The target was nicotinamide-nucleotide amidase from Bacillota, or possibly one domain of it.

Target sequence: MISGQDEKSLGALIGEKLLVQGRTVACAESCTGGLLTSCLTDTPGSSAYVKGAVVSYTNEVKAGVLGVKQETLDSLGAVSEKTAVEMAEGVRKKLCSDYALSVTGNAGPGASEGKPVGLVFIGFASETSAFAKKFNFSGTRIEIKKTAVHEAMKLLNEELEK

Starting binder sequence: MIYRAELEEYKRKGKKRMALVIYDEEGNILAVFRKGKLEIVLPNEEISEKNVKKLEKRIKRVVKRAKKKGYKRLNVSFEKKGNKLKVKIEEVKQ

Co-folded model of the target and the binder:
Amino acid sequence: MISGQDEKSLGALIGEKLLVQGRTVACAESCTGGLLTSCLTDTPGSSAYVKGAVVSYTNEVKAGVLGVKQETLDSLGAVSEKTAVEMAEGVRKKLCSDYALSVTGNAGPGASEGKPVGLVFIGFASETSAFAKKFNFSGTRIEIKKTAVHEAMKLLNEELEK
Amino acid sequence: MIYRAELEEYKRKGKKRMALVIYDEEGNILAVFRKGKLEIVLPNEEISEKNVKKLEKRIKRVVKRAKKKGYKRLNVSFEKKGNKLKVKIEEVKQ
């Protein structure tokens, strides 16, 4: 068993940085189904910095709840850089958080929107910036979801260091 | 009980600031003192909303002293004297 003094999990590192800064985060999830938020909340005390999440699993919810533009969904699809950015900005505004993460992608096993299994976009939004990163993951549906969560948490942790 | 605490640097709007983070035995964060305010993260019998203002005042003074002397690690403990809860905060020298 690793003690709290020897090594901290990624979630604990994120939590400490958010708490020290007095900042909050919200999540907009699609293919990860709530797993990203679940992993962030594994750290005791996370209710102080995790505002919540929207699992926008359908395009209707992406548009209606998060304000993702219908034009973006129609022209680029749910699995796209622009959709990931709009999801992150949407949840940040909706939940009034300082930061937001988004995850939209194809975890498989079947192709979606003519896009390959493992294509995932992870978005980040803050008061001053918004962007997304493109990933091509391998593995089973569950492995792709878990890797996407890890990469989203890694992205947040890196942005908090700036 | 003796709680470990650490002064941690953070930046806000290009300005360096310090926060005091108070941990339990398992390394979980119980409270954070930042910008003169104490936020309770995981309350327990000794560190809670019921005594947050008393803790705030005491922590503020000790954090000022620790910053001046360059101490990064502190011990926070509590002692009951009758109906009164006394807070002791001691610097841990390197």
């Amino acid at each position: 068993m690793i003690s709290g003094q020897d090594e901290k999990s990624l979630g604990a590192l994120i939590g400490e940085k958010l708490l020290v800064q007095g900042r909050t985060v919200a999540c907009a999830e699609s293919c990860t189904g709530g797993l990203l938020t679940s992993c962030l909340t594994d750290t005791p005390g996370s209710s102080a910095y995790v505002k919540g999440a929207v699992v926008s699993y359908t395009n209707e919810v992406k548009a209606g709840v998060l304000g993702v533009k219908q034009e973006t969904l129609d022209s680029l699809g749910a699995v796209s850089e622009k959709t990931a950015v709009e999801m992150a900005e949407g949840v940040r505004k909706k939940l009034c958080s300082d930061y937001a993460l988004s995850v939209t992608g194809n975890a498989g096993p079947g192709a979606s929107e003519g896009k390959p299994v493992g294509l995932v976009f992870i978005g980040f939004a803050s008061e001053t910036s918004a962007f997304a990163k493109k990933f091509n993951f391998s593995g089973t549906r569950i492995e792709i979801k878990k890797t996407a969560v890890h990469e989203a948490m890694k992205l947040l942790n890196e942005e908090l260091e700036k | 009980m003796i709680y470990r605490a650490e002064l941690e640097e953070y930046k806000r709007k290009g300005k360096k600031r310090m926060a005091l983070v108070i941990y339990d035995e398992e390394g979980n964060i119980l409270a954070v003192f930042r910008k003169g305010k104490l936020e309770i993260v995981l309350p327990n019998e000794e560190i809670s909303e019921k005594n947050v203002k008393k803790l705030e005042k005491r922590i503020k003074r000790v954090v000022k002293r620790a910053k001046k002397k360059g101490y990064k690690r502190l011990n926070v403990s509590f002692e009951k004297k009758g109906n009164k809860l006394k807070v002791k905060i001691e610097e841990v020298k390197q």

All structures and binding effects described here were inferred by computation rather than observed.

The first mutant combined N28Y and I29V in a binder loop, where N28 had rested on the target's P44 and I29 on its E16 and L19. Predicted binding improved, and this mutant became the template, the best design so far and the basis for further mutations. Y28 reached the target's T43 as well as P44, while V29 kept the isoleucine's partners. A broad ring may cover this target loop better than a small amide, although the two mutations were not separated.

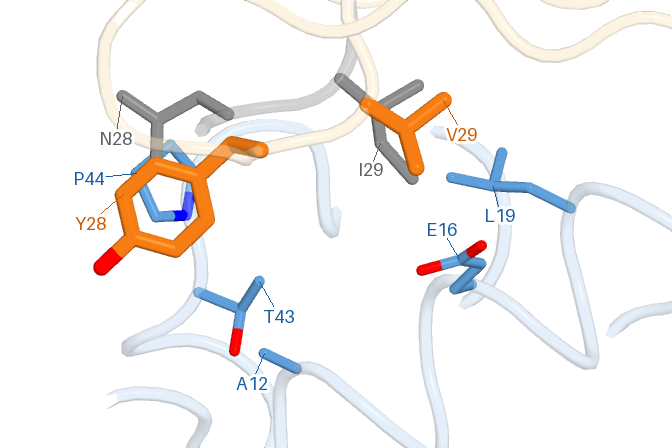
I29V and N28Y near the target's E16, L19, T43 and P44, with old side chains gray, new ones orange and target residues blue. These views use one predicted model apiece and draw its polar contacts as dashes; the text counts only contacts that most of the models share.

E39Q changed a residue in the binder's fourth strand that only grazed the target's L19 and A48. It tended to strengthen modelled binding and joined the template. Q39 was just as peripheral, while the binder's E8 gained contact with the target's V20 and its L42 drew away from G45. A neutral amide may be easier than a charge to place beside nonpolar residues, but the contacts offered no clear explanation.

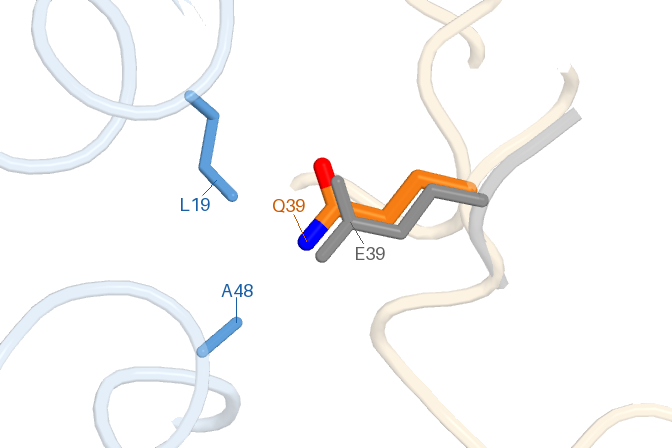
E39Q beside the target's L19 and A48.

Y28W enlarged the binder ring lying on the target's T43 and P44. There was reason to expect neither stronger nor weaker binding, so tyrosine stayed. Tryptophan touched the same two residues, suggesting that one ring already covered the useful surface.

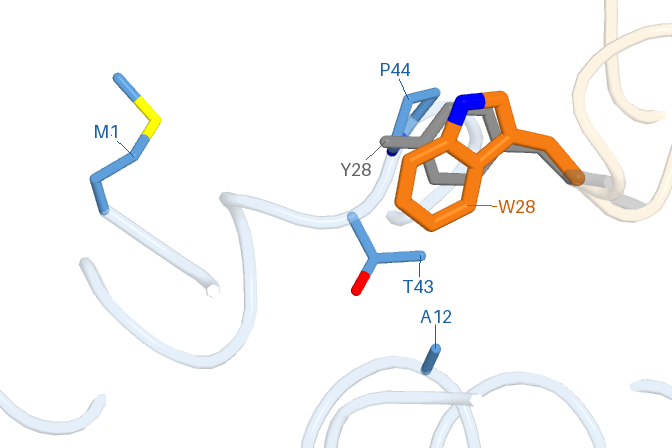
Y28W with the target's M1, A12, T43 and P44.

Next came L42Q, V52A and R61K. The binder's loop residue L42 had leaned on the target's P44, while V52 and R61, in its first helix, had no lasting target contact. Together they did essentially nothing to predicted binding and were not kept. Q42 still met P44, so this contact apparently did not require leucine.

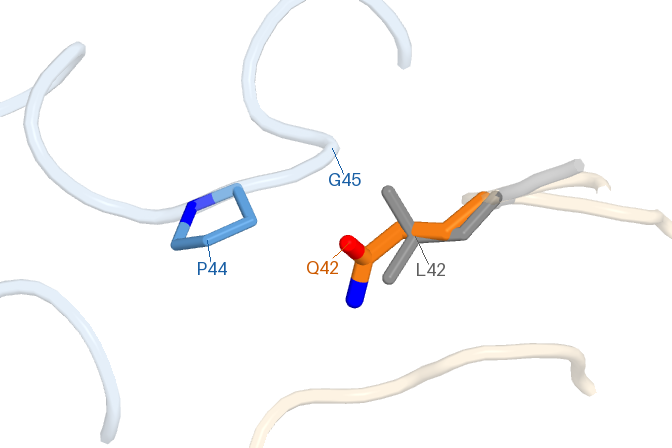
L42Q beside the target's P44 and G45.

R61K was then tried alone, at that same helix position away from the target. Computed binding was preserved, and the template was unchanged. Lysine retained the positive charge and likewise made no steady contact.

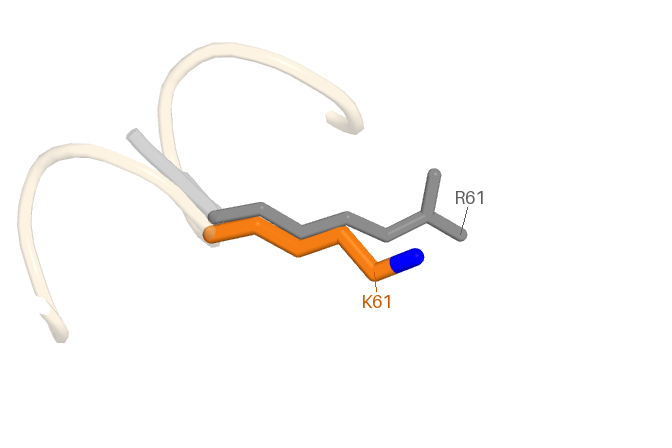
R61K, with no target residue close enough to draw.

E8R, Y23P and R34Y altered three binder strands. E8 had touched the target's V20 and its like-charged E16, Y23 had hydrogen-bonded to E16, and R34 had hydrogen-bonded to the target's L19 backbone while lying against G22. The combination greatly worsened predicted binding and was discarded. The binder shifted, and although R8 formed a salt bridge with E16, P23 lost contact and Y34 merely rested on V20. Losing both original hydrogen bonds probably outweighed the new charge pair, and proline, which lacks a backbone NH, may also have disturbed its strand.

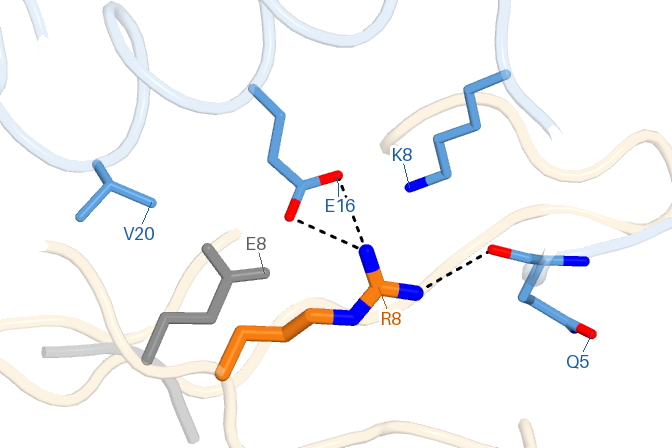
E8R with the target's Q5, K8, E16 and V20.

E26N and L42Q changed two binder loop residues, the first clear of the target and the second against its P44. Binding was expected to be about the same as the template's, and neither was adopted. N26 stayed out of contact, and glutamine again held on to P44.

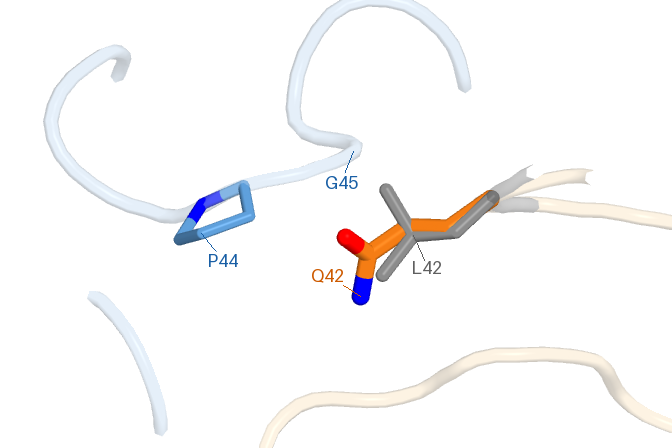
L42Q near the target's P44 and G45.

E46G removed a side chain from a binder loop that had no steady target contact at this position. It reduced predicted binding, so glutamate remained. G46 made no contact either, and the binder's L42 even regained the target's G45. Glycine may have loosened the loop, but the contacts did not explain the loss.

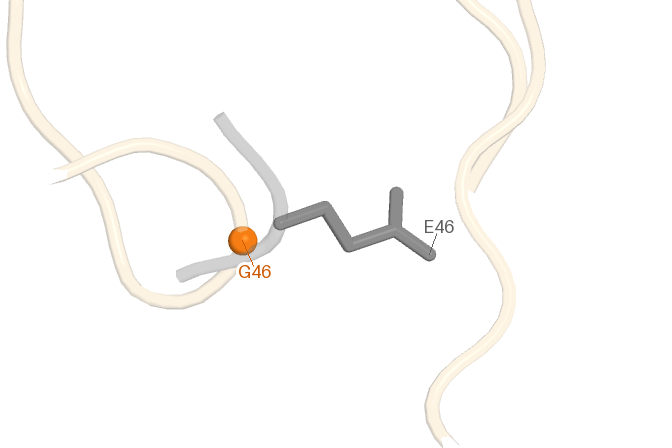
E46G, with no target residue near enough to show.

K37R, at a noncontacting position in the binder's fourth strand, was paired with L42Q at the contact with the target's P44. Modelled binding was maintained, and the template stood. R37 found no partner, Q42 kept P44, and the loss of contact between the binder's E8 and the target's V20 carried no evident cost.

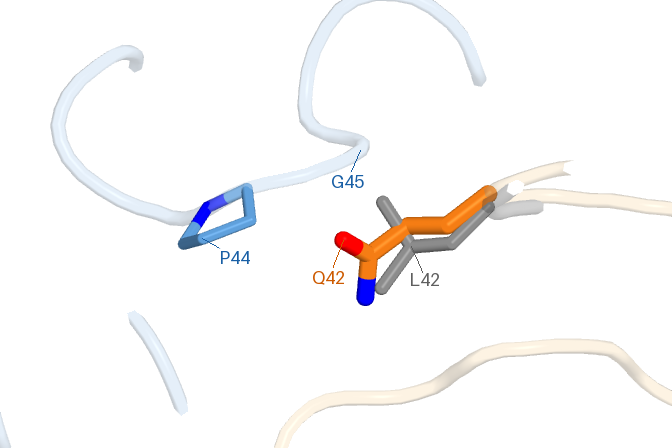
L42Q alongside the target's P44 and G45.

Y23F, R34M and L42Q came together. The binder's Y23 and R34 had supplied hydrogen bonds to the target's E16 and L19 backbone, respectively, and L42 had touched P44. This mutant sharply weakened computed binding and was set aside. The binder moved, with F23 still against E16 but unable to hydrogen-bond, M34 resting on V20 and Q42 on P44. Since L42Q had been tolerated in other mutants, the likely cause lay at binder positions 23 and 34. Both mutants that altered this pair lost both hydrogen bonds, though neither revealed which mattered more.

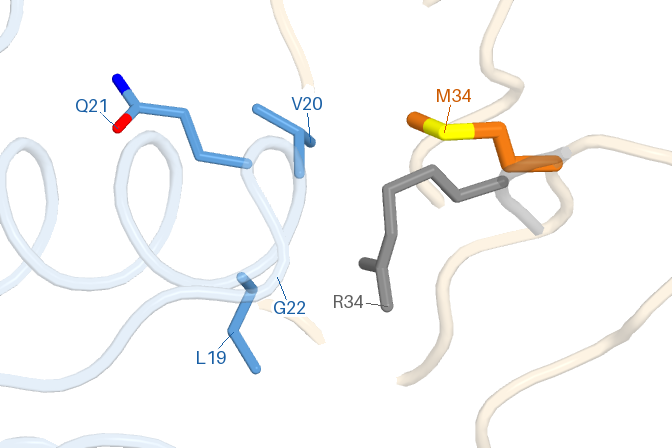
R34M with the target's L19, V20, Q21 and G22.

R4Y in the binder's first strand accompanied E25N and E26H in a loop, and none of the original residues had touched the target consistently. The prediction was for weaker binding, and all three were dropped. The replacements made no steady contacts either, leaving the decline unexplained by the interface.

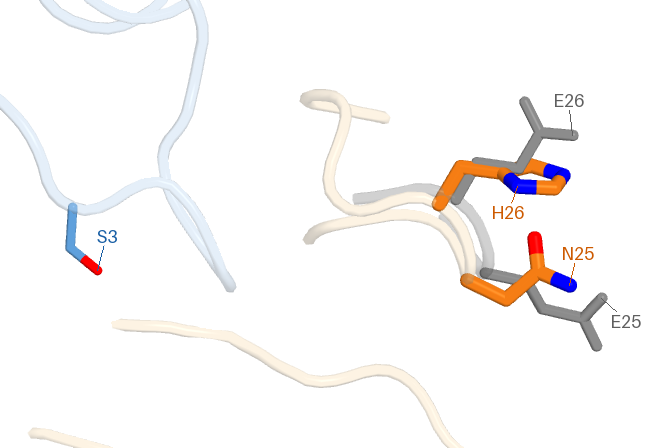
E26H and E25N near the target's S3.

N83D put a negative charge at a binder loop position outside the interface. It had practically no effect on predicted binding and was not retained. D83 also stayed off the target, presumably leaving its charge in solvent.

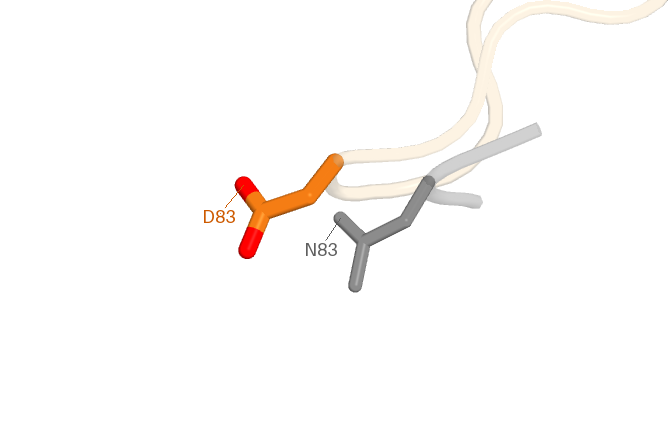
N83D, with no target residue within drawing range.

R12F, Y28R and L42D followed. In the binder's first strand, R12 had hydrogen-bonded to the target's Q21 backbone despite lying near its positive R23. Y28 had covered the target's T43 and P44, and L42 had touched P44. Predicted binding was severely impaired, and the template was kept. The binder shifted, F12 only brushed the target's R23, R28 retained just P44, and D42 lost contact. Charged side chains may suit this uncharged target loop poorly, but the missing backbone hydrogen bond could also have been responsible.

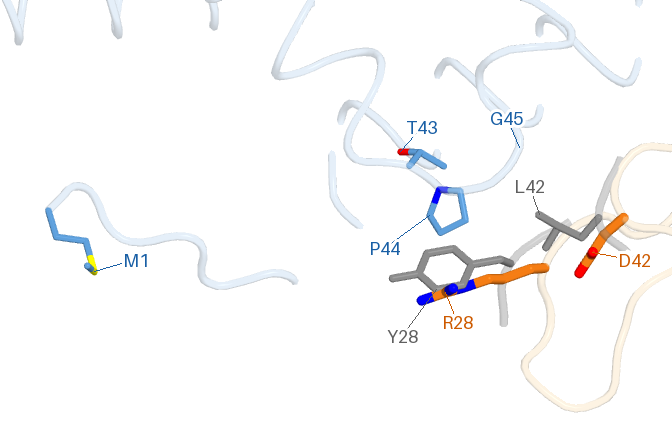
Y28R and L42D with the target's M1, T43, P44 and G45.

E8K was combined with K35G in a binder loop and I59L in the first helix. Only E8 had contacted the target, lying against V20 and the negative E16. The trio tended to improve modelled binding and became the template. K8 formed a salt bridge with E16 and still touched V20, while G35 and L59 stayed out of contact. Turning repulsion into attraction was the most plausible reason, although E8K was never tested alone.

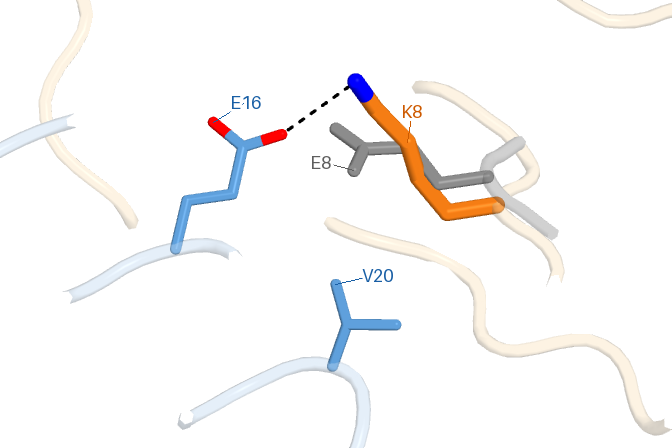
E8K beside the target's E16 and V20.

V41A shortened a binder loop residue that had spanned the target's L19 and G45. Binding was expected to be neither better nor worse, so valine remained. A41 kept L19 but gave up G45, suggesting that the latter contact contributed little.

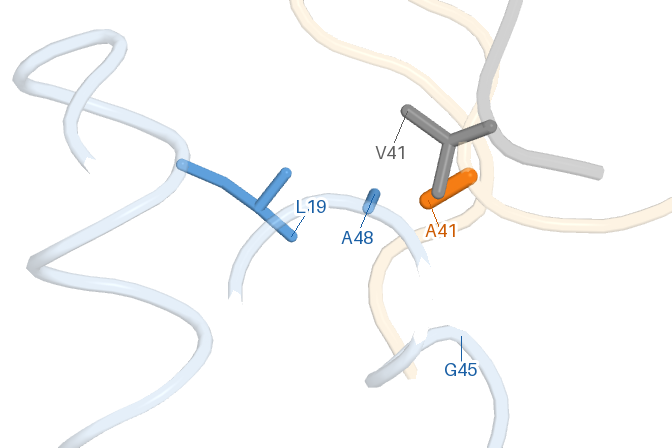
V41A with the target's L19, G45 and A48.

K8E and Y10K changed the binder's first strand, where K8 had paired with the target's E16 and touched V20, and Y10 had covered V20 and Q21. They reduced predicted binding greatly and were rejected. E8 again placed a negative charge near E16, K10 scarcely reached Q21, and neither retained V20. Renewed repulsion and the loss of the aromatic ring probably both contributed.

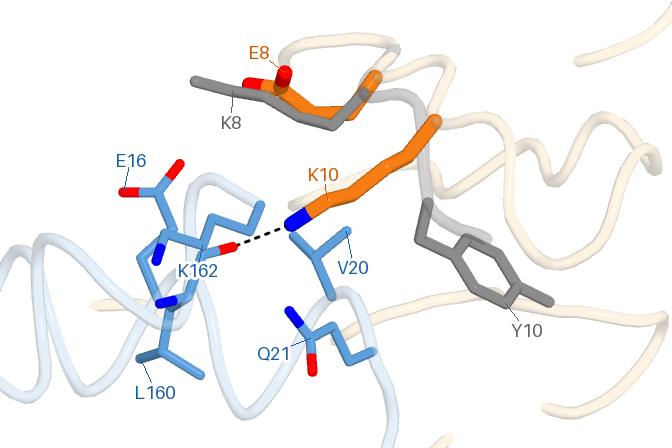
K8E and Y10K with the target's E16, V20, Q21, L160 and K162.

R61K, at the binder helix position that lacked target contact, was revisited on the current template. Computed binding was again preserved, and arginine stayed. As before, lysine offered the same charge and found no partner.

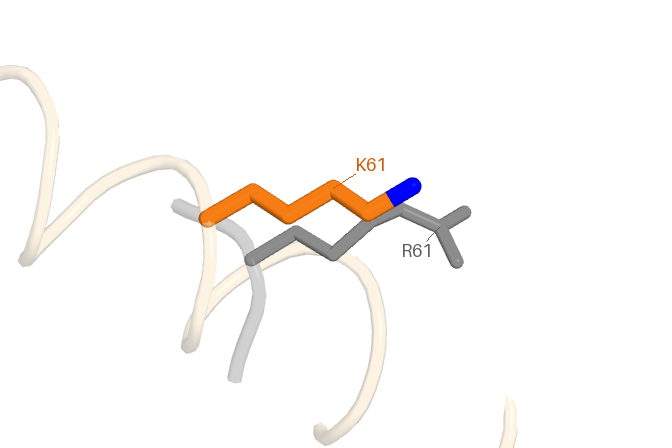
R61K, with no target residue nearby to draw.

The best design overall carried E8K, N28Y, I29V, K35G, E39Q and I59L. It was predicted to bind far better than the starting binder, through a confidently modelled interface.

Final binder sequence: MIYRAELKEYKRKGKKRMALVIYDEEGYVLAVFRGGKLQIVLPNEEISEKNVKKLEKRLKRVVKRAKKKGYKRLNVSFEKKGNKLKVKIEEVKQ

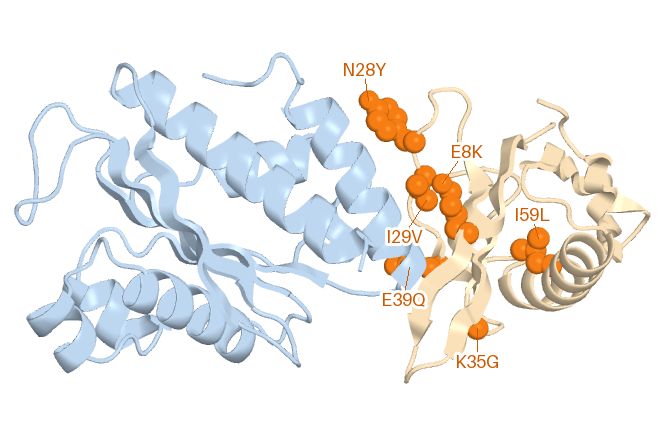
The final complex, with the target pale blue, the binder pale orange and side chains that differ from the start as orange spheres.

The predictions favored a binder that gripped the target's helical E16, L19, V20 and Q21 together with its loop at T43 to G45. Opposite E16, they favored lysine at binder position 8 and a hydrogen-bonding tyrosine at 23. Arginines at binder positions 12 and 34 reached the target's backbone at Q21 and L19. Aromatic rings suited position 10, over V20 and Q21, and position 28, over T43 and P44. Nonpolar side chains at binder positions 29, 32 and 41 surrounded the target's L19, with neutral glutamine preferred to glutamate nearby at 39. Position 41 tolerated alanine, and 42 tolerated glutamine.

The predictions argued against a negative charge facing the target's E16, stripping the hydrogen-bond donors from binder positions 23 and 34, and replacing the side chains at 10, 28 or 42 with charged ones, though all these warnings came from combined mutations. Positions outside the interface also needed care, since glycine at binder position 46 was enough to lower predicted binding.